Scientist: Two sequences to start with. The target is a Cro/Cl family transcriptional regulator from Pseudomonadota, possibly one domain of a longer protein: MDKLIAYINSLDKQARADFVSRCGTSENYMRKARSTGQQFRCELCVAIERASSGAVTRRDLREDWADVWPELAAQGAQA
The binder is a nanobody, numbered sequentially along the chain as shown: DVQLQASGGGSVQAGGSLRLSCVASQNIVSEWPMGWYRQVPGSQRERVALIFNHLIQYAGSVEGRFTISRDNAKNSIYLQMNNLKPEDSAVYYCRAVWDSDYWGQGTQVTVSS

Computed backbone of the complex, before any changes:
Amino acid sequence: MDKLIAYINSLDKQARADFVSRCGTSENYMRKARSTGQQFRCELCVAIERASSGAVTRRDLREDWADVWPELAAQGAQA
Amino acid sequence: DVQLQASGGGSVQAGGSLRLSCVASQNIVSEWPMGWYRQVPGSQRERVALIFNHLIQYAGSVEGRFTISRDNAKNSIYLQMNNLKPEDSAVYYCRAVWDSDYWGQGTQVTVSS
């Protein structure tokens, strides 16, 4: 969650609006989820990873990523 | 409290190369969005390059000539600037972003024709 907010903070205003629109959510929802400790659903985690071109990954968004995506723990964890 | 120290600026003739370095006071380069910006007097800072995880982006005016990289062990990012042009002359700043912005002091790059 902290990496997502740092990514958003690195974008200018138009890039932020475009990013959250491509994720199908809002900047306020993302910031509120960080502050309340709310976990994103798996589909939103995938959308964020795609919209950020891999800068923010599913692993960055959920602590339980290895349980949710065991194939990532086995194959892609090294990158 | 994060501090950034930029270095490596100088004067070169057009077509020359320089390598800028930015050392962070904390171990952040593997996890934080970081980049290089430049500013010519009278203008706003413009982004030159960004590095964040596997994402690397360049301004169109420098693509193919500049390369951003990092060394996690030295807690540093670099900007390799090749085929420099007089219009690349500026003060170059490194930036790190988390909950707020952190800026290095600038390093002057001067390219003479």
Where on the target does the binder sit?

Colleague: The site combines helix residues, including Lys3, Ala6, Tyr7, Asn9, Ser10 and Glu49, with loop residues such as Met1, Leu11, Ser53, Gly54 and Ala55. Every structure and verdict we discuss is a computed prediction of interface quality; no experiment stands behind any of it.

Scientist: The first mutant is F52M/H54R, both in CDR2. What do Phe52 and His54 touch beforehand?

Colleague: That can't be said, because the starting design has no reliable predicted placement on the target. The mutant is favored by the calculation and becomes the incumbent. Met52 now lies against the target's Lys3, Tyr7 and Ala55, while Arg54 forms a salt bridge with the target's Glu49 and rests on Gly54. The likely gain at 54 is a firm positive charge facing an acid, though the two mutations are not separated.

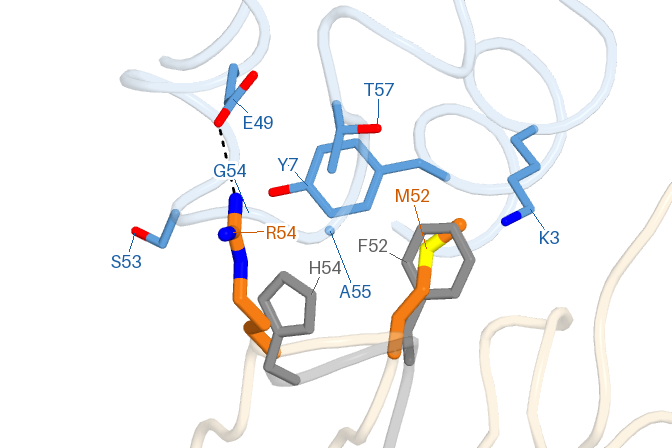
Close-up of F52M/H54R, with the old side chains gray, the new ones orange and target residues, including Lys3, Tyr7, Glu49 and Gly54, blue. In every panel, a dashed line is a polar contact in that particular model; the discussion ignores those that don't recur across predictions.

Scientist: Next is R54H/V97L/W98Y, which puts histidine back at 54 and changes two CDR3 residues.

Colleague: In the incumbent, Arg54 pairs with the target's Glu49, Val97 sits against Ser10, and Trp98 only grazes Ala6. This mutant is predicted to impair binding, so the incumbent stays. Its pose is too uncertain for new contacts to be read. Histidine is a weaker partner for an acid than arginine, which may contribute, but the CDR3 mutations could matter as much.

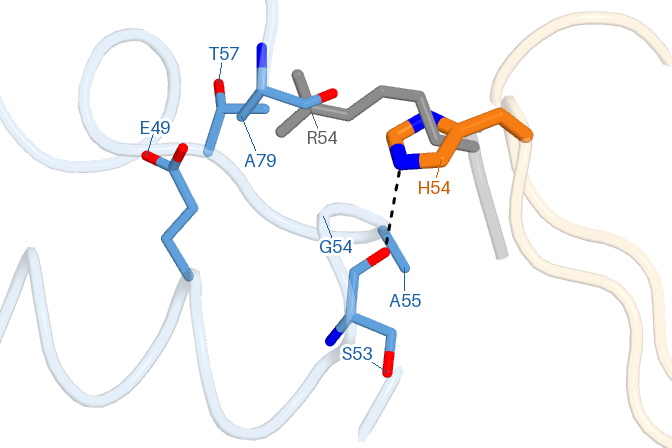
Close-up of R54H, with target residues Glu49, Ser53, Gly54, Ala55, Thr57 and Ala79 drawn.

Scientist: Then E31D/L55W/W98F, one mutation in each CDR. What is there to change?

Colleague: Glu31 contacts the target's Lys3 and forms a salt bridge with it. Leu55 covers Tyr7 and Ala55, and Trp98 has its slight touch on Ala6. The calculation favors the mutant, and all three mutations carry forward. Asp31 keeps the salt bridge, Phe98 keeps the slight touch, and Trp55 extends its contact to the target's Leu11. Elsewhere, the binder's Arg47 gains a salt bridge with Asp12, and Asn53 moves its hydrogen bond from the backbone of Gly54 to that of Ala55, though Arg54 loses its contact with Gly54. The larger aromatic surface at 55 is a plausible contributor.

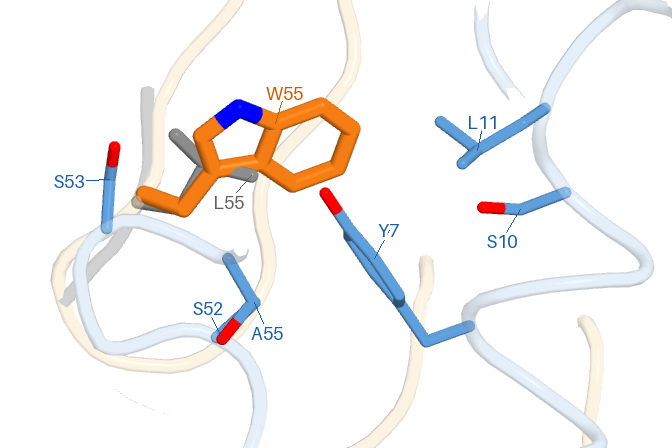
Close-up of L55W, with target residues Tyr7, Ser10, Leu11, Ser52, Ser53 and Ala55 drawn.

Scientist: What about L50D/V97I? One mutation puts a charge in place of a greasy side chain; the other adds a little bulk.

Colleague: Leu50, in CDR2, hardly meets the target's Ser10, while Val97 lies against Ala6 and Ser10. Binding is predicted to improve by a large margin, and this mutant becomes the incumbent. Ile97 adds Asn9 to its contacts, as its slightly larger side chain might allow. Asp50 has no lasting contact, so the contacts don't show what it contributes. Around them, Trp32 reaches the target's Met1, Arg54 regains Gly54, and Arg47 exchanges its salt bridge with Asp12 for a hydrogen bond to the backbone of Ser10.

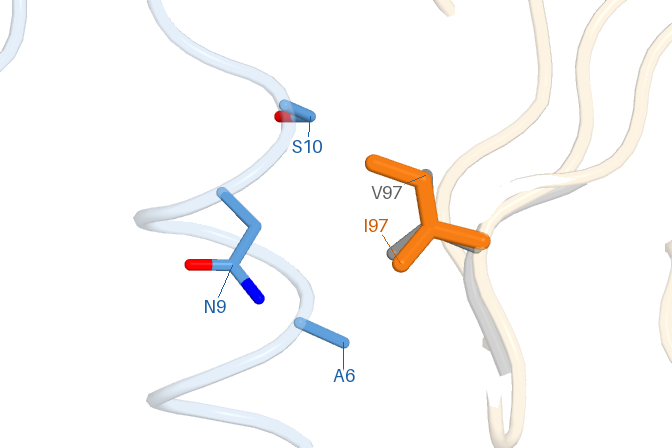
Close-up of V97I, with target residues Ala6, Asn9 and Ser10 drawn.

Scientist: Now D31Q/N53Y/S100T.

Colleague: Asp31 holds the target's Lys3 by contact and salt bridge, Asn53 rests on Ala55 and hydrogen-bonds to its backbone, and Ser100 brushes Met1. The mutant is strongly disfavored by the calculation, and the model no longer commits to a pose. Glutamine has no charge to offer Lys3, a probable part of the loss, but three mutations arrive together. The incumbent is unchanged.

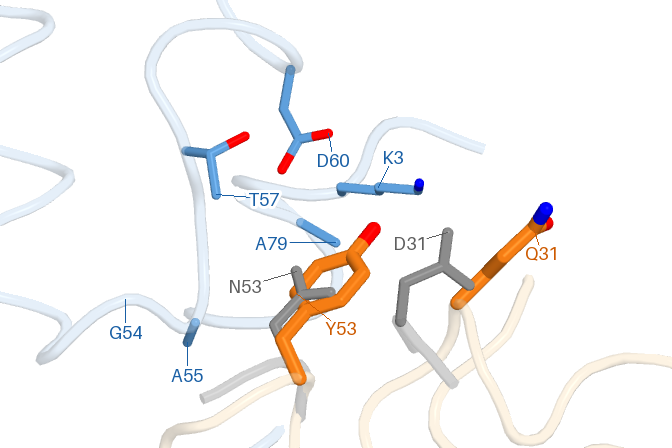
Close-up of N53Y/D31Q laid onto the earlier design's pose, with target residues including Lys3, Gly54, Ala55 and Asp60 drawn.

Scientist: And F98K/S100D, which places two charges in CDR3?

Colleague: Both old residues have only a light touch on the target's Met1. Even so, binding is predicted to be much impaired, and neither mutation is kept. Lys98 lightly meets Ala6, Asp100 finds nothing lasting, and Trp32 loses its contact with Met1. These small changes don't really explain so large a drop.

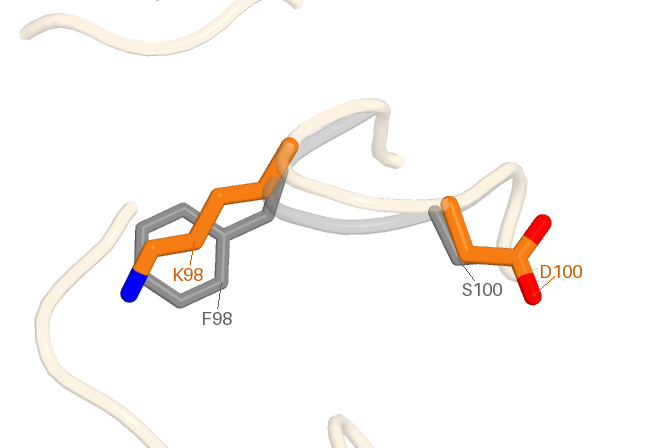
Close-up of F98K/S100D, with no target residue close enough to be drawn.

Scientist: P33S/N53E next. What does the proline do?

Colleague: Pro33, in CDR1, sits against the target's Ala6 and Ser10; Asn53 has its contact and backbone hydrogen bond at Ala55. The calculation disfavors this mutant by a wide margin, leaving the incumbent in place and no dependable pose to inspect. Serine is smaller and more polar than proline, so it may cover Ala6 less well. Glu53 could be equally responsible.

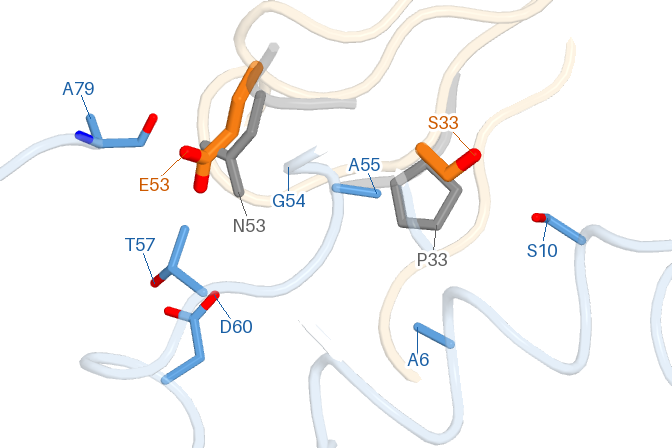
Close-up of N53E/P33S laid onto the earlier design's pose, with target residues including Ala6, Ser10, Ala55 and Asp60 drawn.

Scientist: How about W55S/D99F?

Colleague: Trp55 spreads over the target's Tyr7, Leu11, Ser53 and Ala55, whereas Asp99, in CDR3, merely grazes Met1. A large loss of binding is predicted, and the incumbent holds. No trustworthy placement remains. Serine lacks the broad aromatic surface of tryptophan, which probably hurts, though D99F is not tested apart from it.

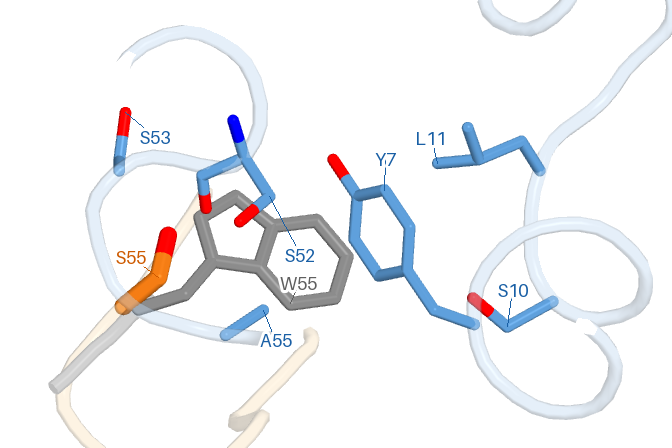
Close-up of W55S laid onto the earlier design's pose, with target residues Tyr7, Ser10, Leu11, Ser52, Ser53 and Ala55 drawn.

Scientist: N53Y comes again, now as N53Y/R95W/F98L.

Colleague: Asn53 is the residue bonded to the backbone of the target's Ala55. Arg95 lightly touches Asn9 and Ser10, and Phe98 lightly touches Met1. This mutant, too, is strongly disfavored, without a settled pose, and is dropped. Tyrosine is much bulkier than asparagine and may not fit the same spot. N53Y has now appeared in two poor mutants, but never alone.

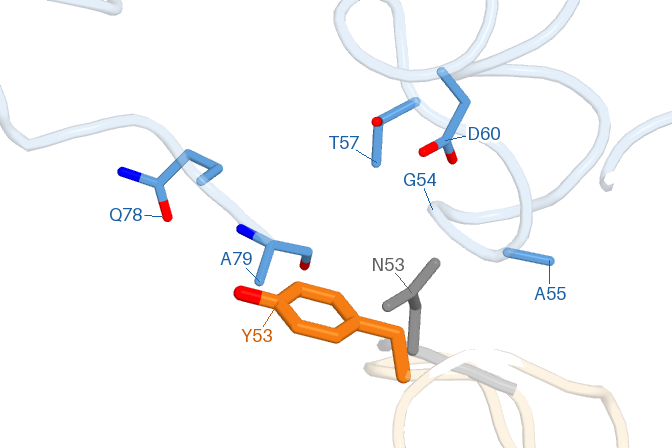
Close-up of N53Y laid onto the earlier design's pose, with target residues including Gly54, Ala55, Thr57 and Ala79 drawn.

Scientist: Then W32D/R54Y.

Colleague: Trp32 covers the target's Met1, Asp2, Lys3 and Ala6. Arg54 has its salt bridge with Glu49, contact with Gly54 and a hydrogen bond to the backbone of Ala79. Replacing both is predicted to impair binding severely, so the incumbent stands. The model gives no clear placement. Neutral Tyr54 cannot form the salt bridge, a likely cost, while the loss of Trp32's large surface is mixed in with it.

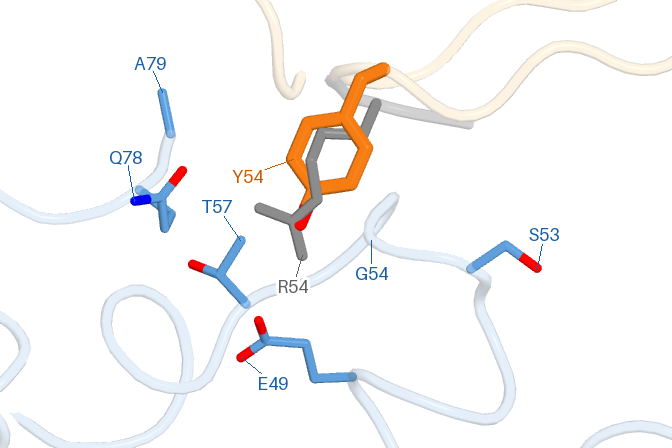
Close-up of R54Y laid onto the earlier design's pose, with target residues including Glu49, Gly54 and Ala79 drawn.

Scientist: D31N/I97L looks gentler: similar shapes at both positions.

Colleague: Asp31 has its salt bridge with the target's Lys3, and Ile97 lies on Ala6, Asn9 and Ser10. Yet the calculation puts this mutant far behind the incumbent, which remains. Here the pose survives, so the changes are visible. Asn31 still touches Lys3 but, being neutral, has no salt bridge; Leu97 keeps Asn9 and Ser10 but loses Ala6. Either loss could matter.

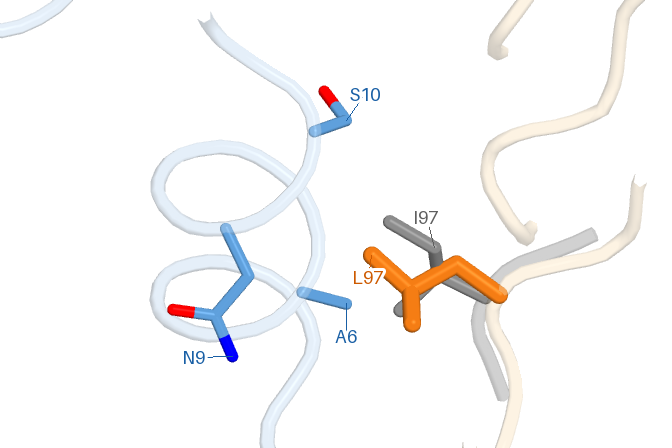
Close-up of I97L, with target residues Ala6, Asn9 and Ser10 drawn.

Scientist: R54K/D99S keeps a positive charge at 54. Does that suffice?

Colleague: Arg54 is the partner of the target's Glu49, with further contacts at Gly54 and Ala79, and Asp99 just brushes Met1. Binding is predicted to be far weaker, and the mutant is set aside. Lys54 only skims Ser53 and Gly54, and its salt bridge is gone. Ser99 has no lasting contact, and Trp32 loses Met1. Positive charge alone, it seems, does not replace arginine here, with the caveat that D99S came along.

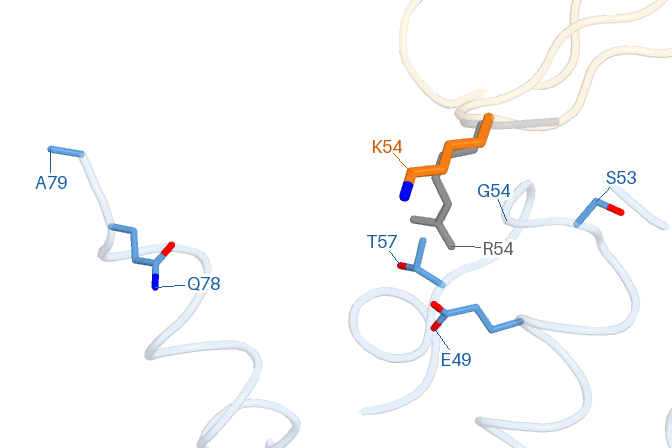
Close-up of R54K, with target residues including Glu49, Ser53, Gly54 and Ala79 drawn.

Scientist: Next, D31L/P33G in CDR1.

Colleague: Those are the salt bridge to the target's Lys3 and the proline surface against Ala6 and Ser10. The mutant is heavily disfavored, its pose is lost, and the incumbent continues. Leucine cannot pair with a lysine's charge, which probably counts against it, but P33G may add to the damage.

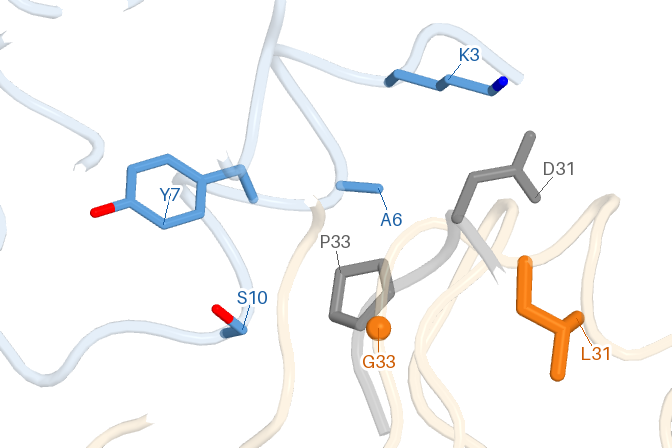
Close-up of P33G/D31L laid onto the earlier design's pose, with target residues Lys3, Ala6, Tyr7 and Ser10 drawn.

Scientist: And R54P/D99L?

Colleague: Again Arg54's links to the target's Glu49, Gly54 and Ala79 are at stake, along with Asp99's faint touch on Met1. The prediction is a large impairment, with no interpretable pose, and nothing carries forward. Proline has no charge for Glu49, the simplest partial explanation.

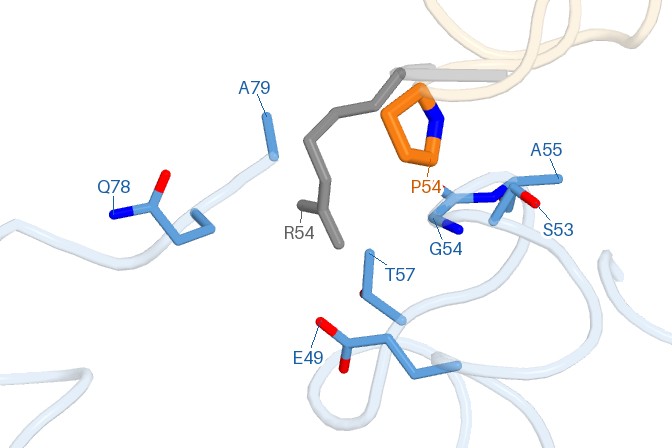
Close-up of R54P laid onto the earlier design's pose, with target residues including Glu49, Gly54 and Ala79 drawn.

Scientist: D31E/I97W restores the original acid at 31 and enlarges 97.

Colleague: Asp31 pairs with the target's Lys3; Ile97 contacts Ala6, Asn9 and Ser10. The calculation strongly disfavors the pair, and the incumbent keeps its place. No firm pose emerges. Since Glu31 made the same salt bridge in an earlier incumbent, the bulk of Trp97 is the likelier problem, though that is unproven.

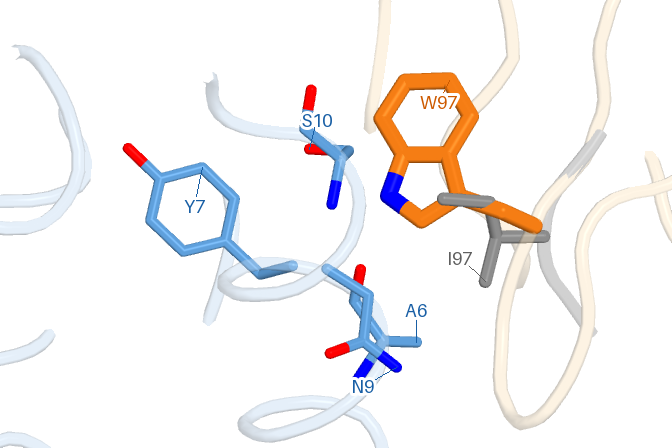
Close-up of I97W laid onto the earlier design's pose, with target residues Ala6, Tyr7, Asn9 and Ser10 drawn.

Scientist: What of R54H/W55V, neighbors in CDR2?

Colleague: Arg54 anchors at the target's Glu49, and Trp55 covers Tyr7, Leu11, Ser53 and Ala55. Together the mutations are predicted to weaken binding greatly, and both are rejected. His54 only skims Ser53 and Gly54. Val55 touches Ser53, Gly54 and Ala55 but no longer Tyr7 or Leu11, as its smaller size would suggest. Asn53 gains a hydrogen bond to the backbone of Gly54, and Trp32 loses Met1.

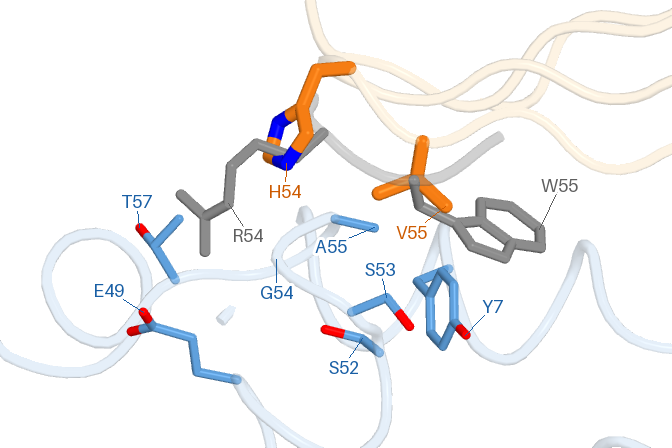
Close-up of W55V/R54H, with target residues including Tyr7, Glu49, Ser53, Gly54 and Ala55 drawn.

Scientist: D31W/P33T?

Colleague: The same two CDR1 contacts are involved: Asp31 with the target's Lys3, Pro33 with Ala6 and Ser10. This mutant is disfavored by a large margin and loses its defined pose, so the incumbent persists. Tryptophan brings size but no negative charge for Lys3, a plausible part of the cost.

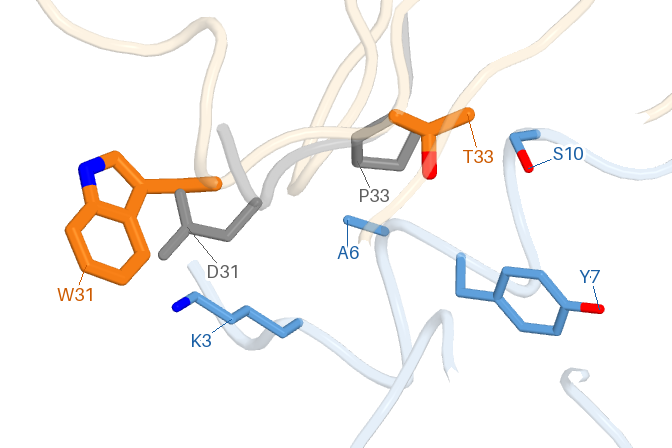
Close-up of P33T/D31W laid onto the earlier design's pose, with target residues Lys3, Ala6, Tyr7 and Ser10 drawn.

Scientist: And P33I/R95P/F98M?

Colleague: Pro33 rests on the target's Ala6 and Ser10, Arg95 grazes Asn9 and Ser10, and Phe98 grazes Met1. Binding is predicted to suffer badly, and the mutant is discarded. Ile33 is greasy too, so losing hydrophobic character at 33 can't be the whole story. With no reliable pose, the contacts can't say more.

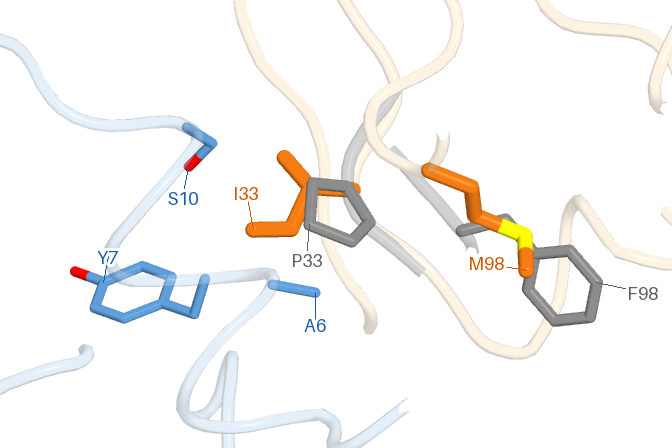
Close-up of P33I/F98M laid onto the earlier design's pose, with target residues Ala6, Tyr7 and Ser10 drawn.

Scientist: So which design finishes best?

Colleague: The L50D/V97I mutant, which also carries F52M, H54R, E31D, L55W and W98F. It is predicted to be far better than the start: DVQLQASGGGSVQAGGSLRLSCVASQNIVSDWPMGWYRQVPGSQRERVADIMNRWIQYAGSVEGRFTISRDNAKNSIYLQMNNLKPEDSAVYYCRAIFDSDYWGQGTQVTVSS

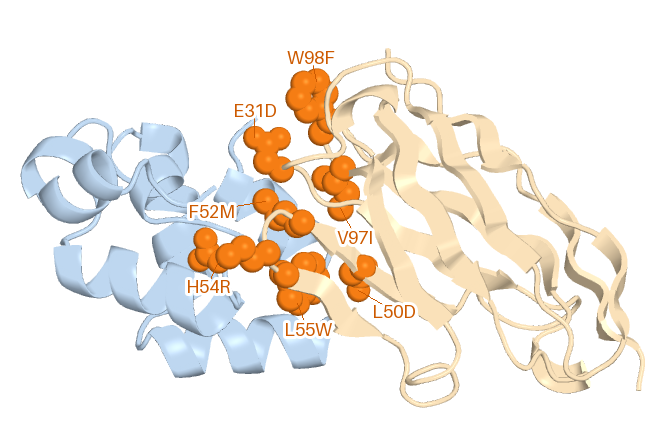
The whole final complex, with the target pale blue, the binder pale orange and the side chains that differ from the start shown as orange spheres.

Scientist: What does this target want from a binder?

Colleague: The predictions favor an acid at 31 for the target's Lys3; both aspartate and glutamate make that salt bridge, and no neutral replacement does well. They favor arginine at 54 for Glu49, with histidine, lysine, tyrosine and proline all appearing in poor mutants. Broad aromatic surface suits 55, over Tyr7 and Leu11, and probably 32, over Met1 to Ala6. Met52 adds contact with Lys3, Tyr7 and Ala55.

Scientist: And the tighter spots?

Colleague: At 97, a mid-sized branched side chain, valine or better isoleucine, fits against Ala6 and Ser10; leucine and tryptophan fare poorly. Asparagine at 53 and proline at 33 are best left alone, since every mutant changing them falls far behind. Arg47, in the framework, helps through the backbone of Ser10. At 98, tryptophan and phenylalanine both appear in favored designs, despite touching little. What to avoid, then, is removing the charges at 31 and 54, shrinking 55, or crowding 53 and 97. Hold all this with some doubt: every mutant combines mutations, so no single one is proven responsible, and the roles of 50, 95, 99 and 100 stay unclear.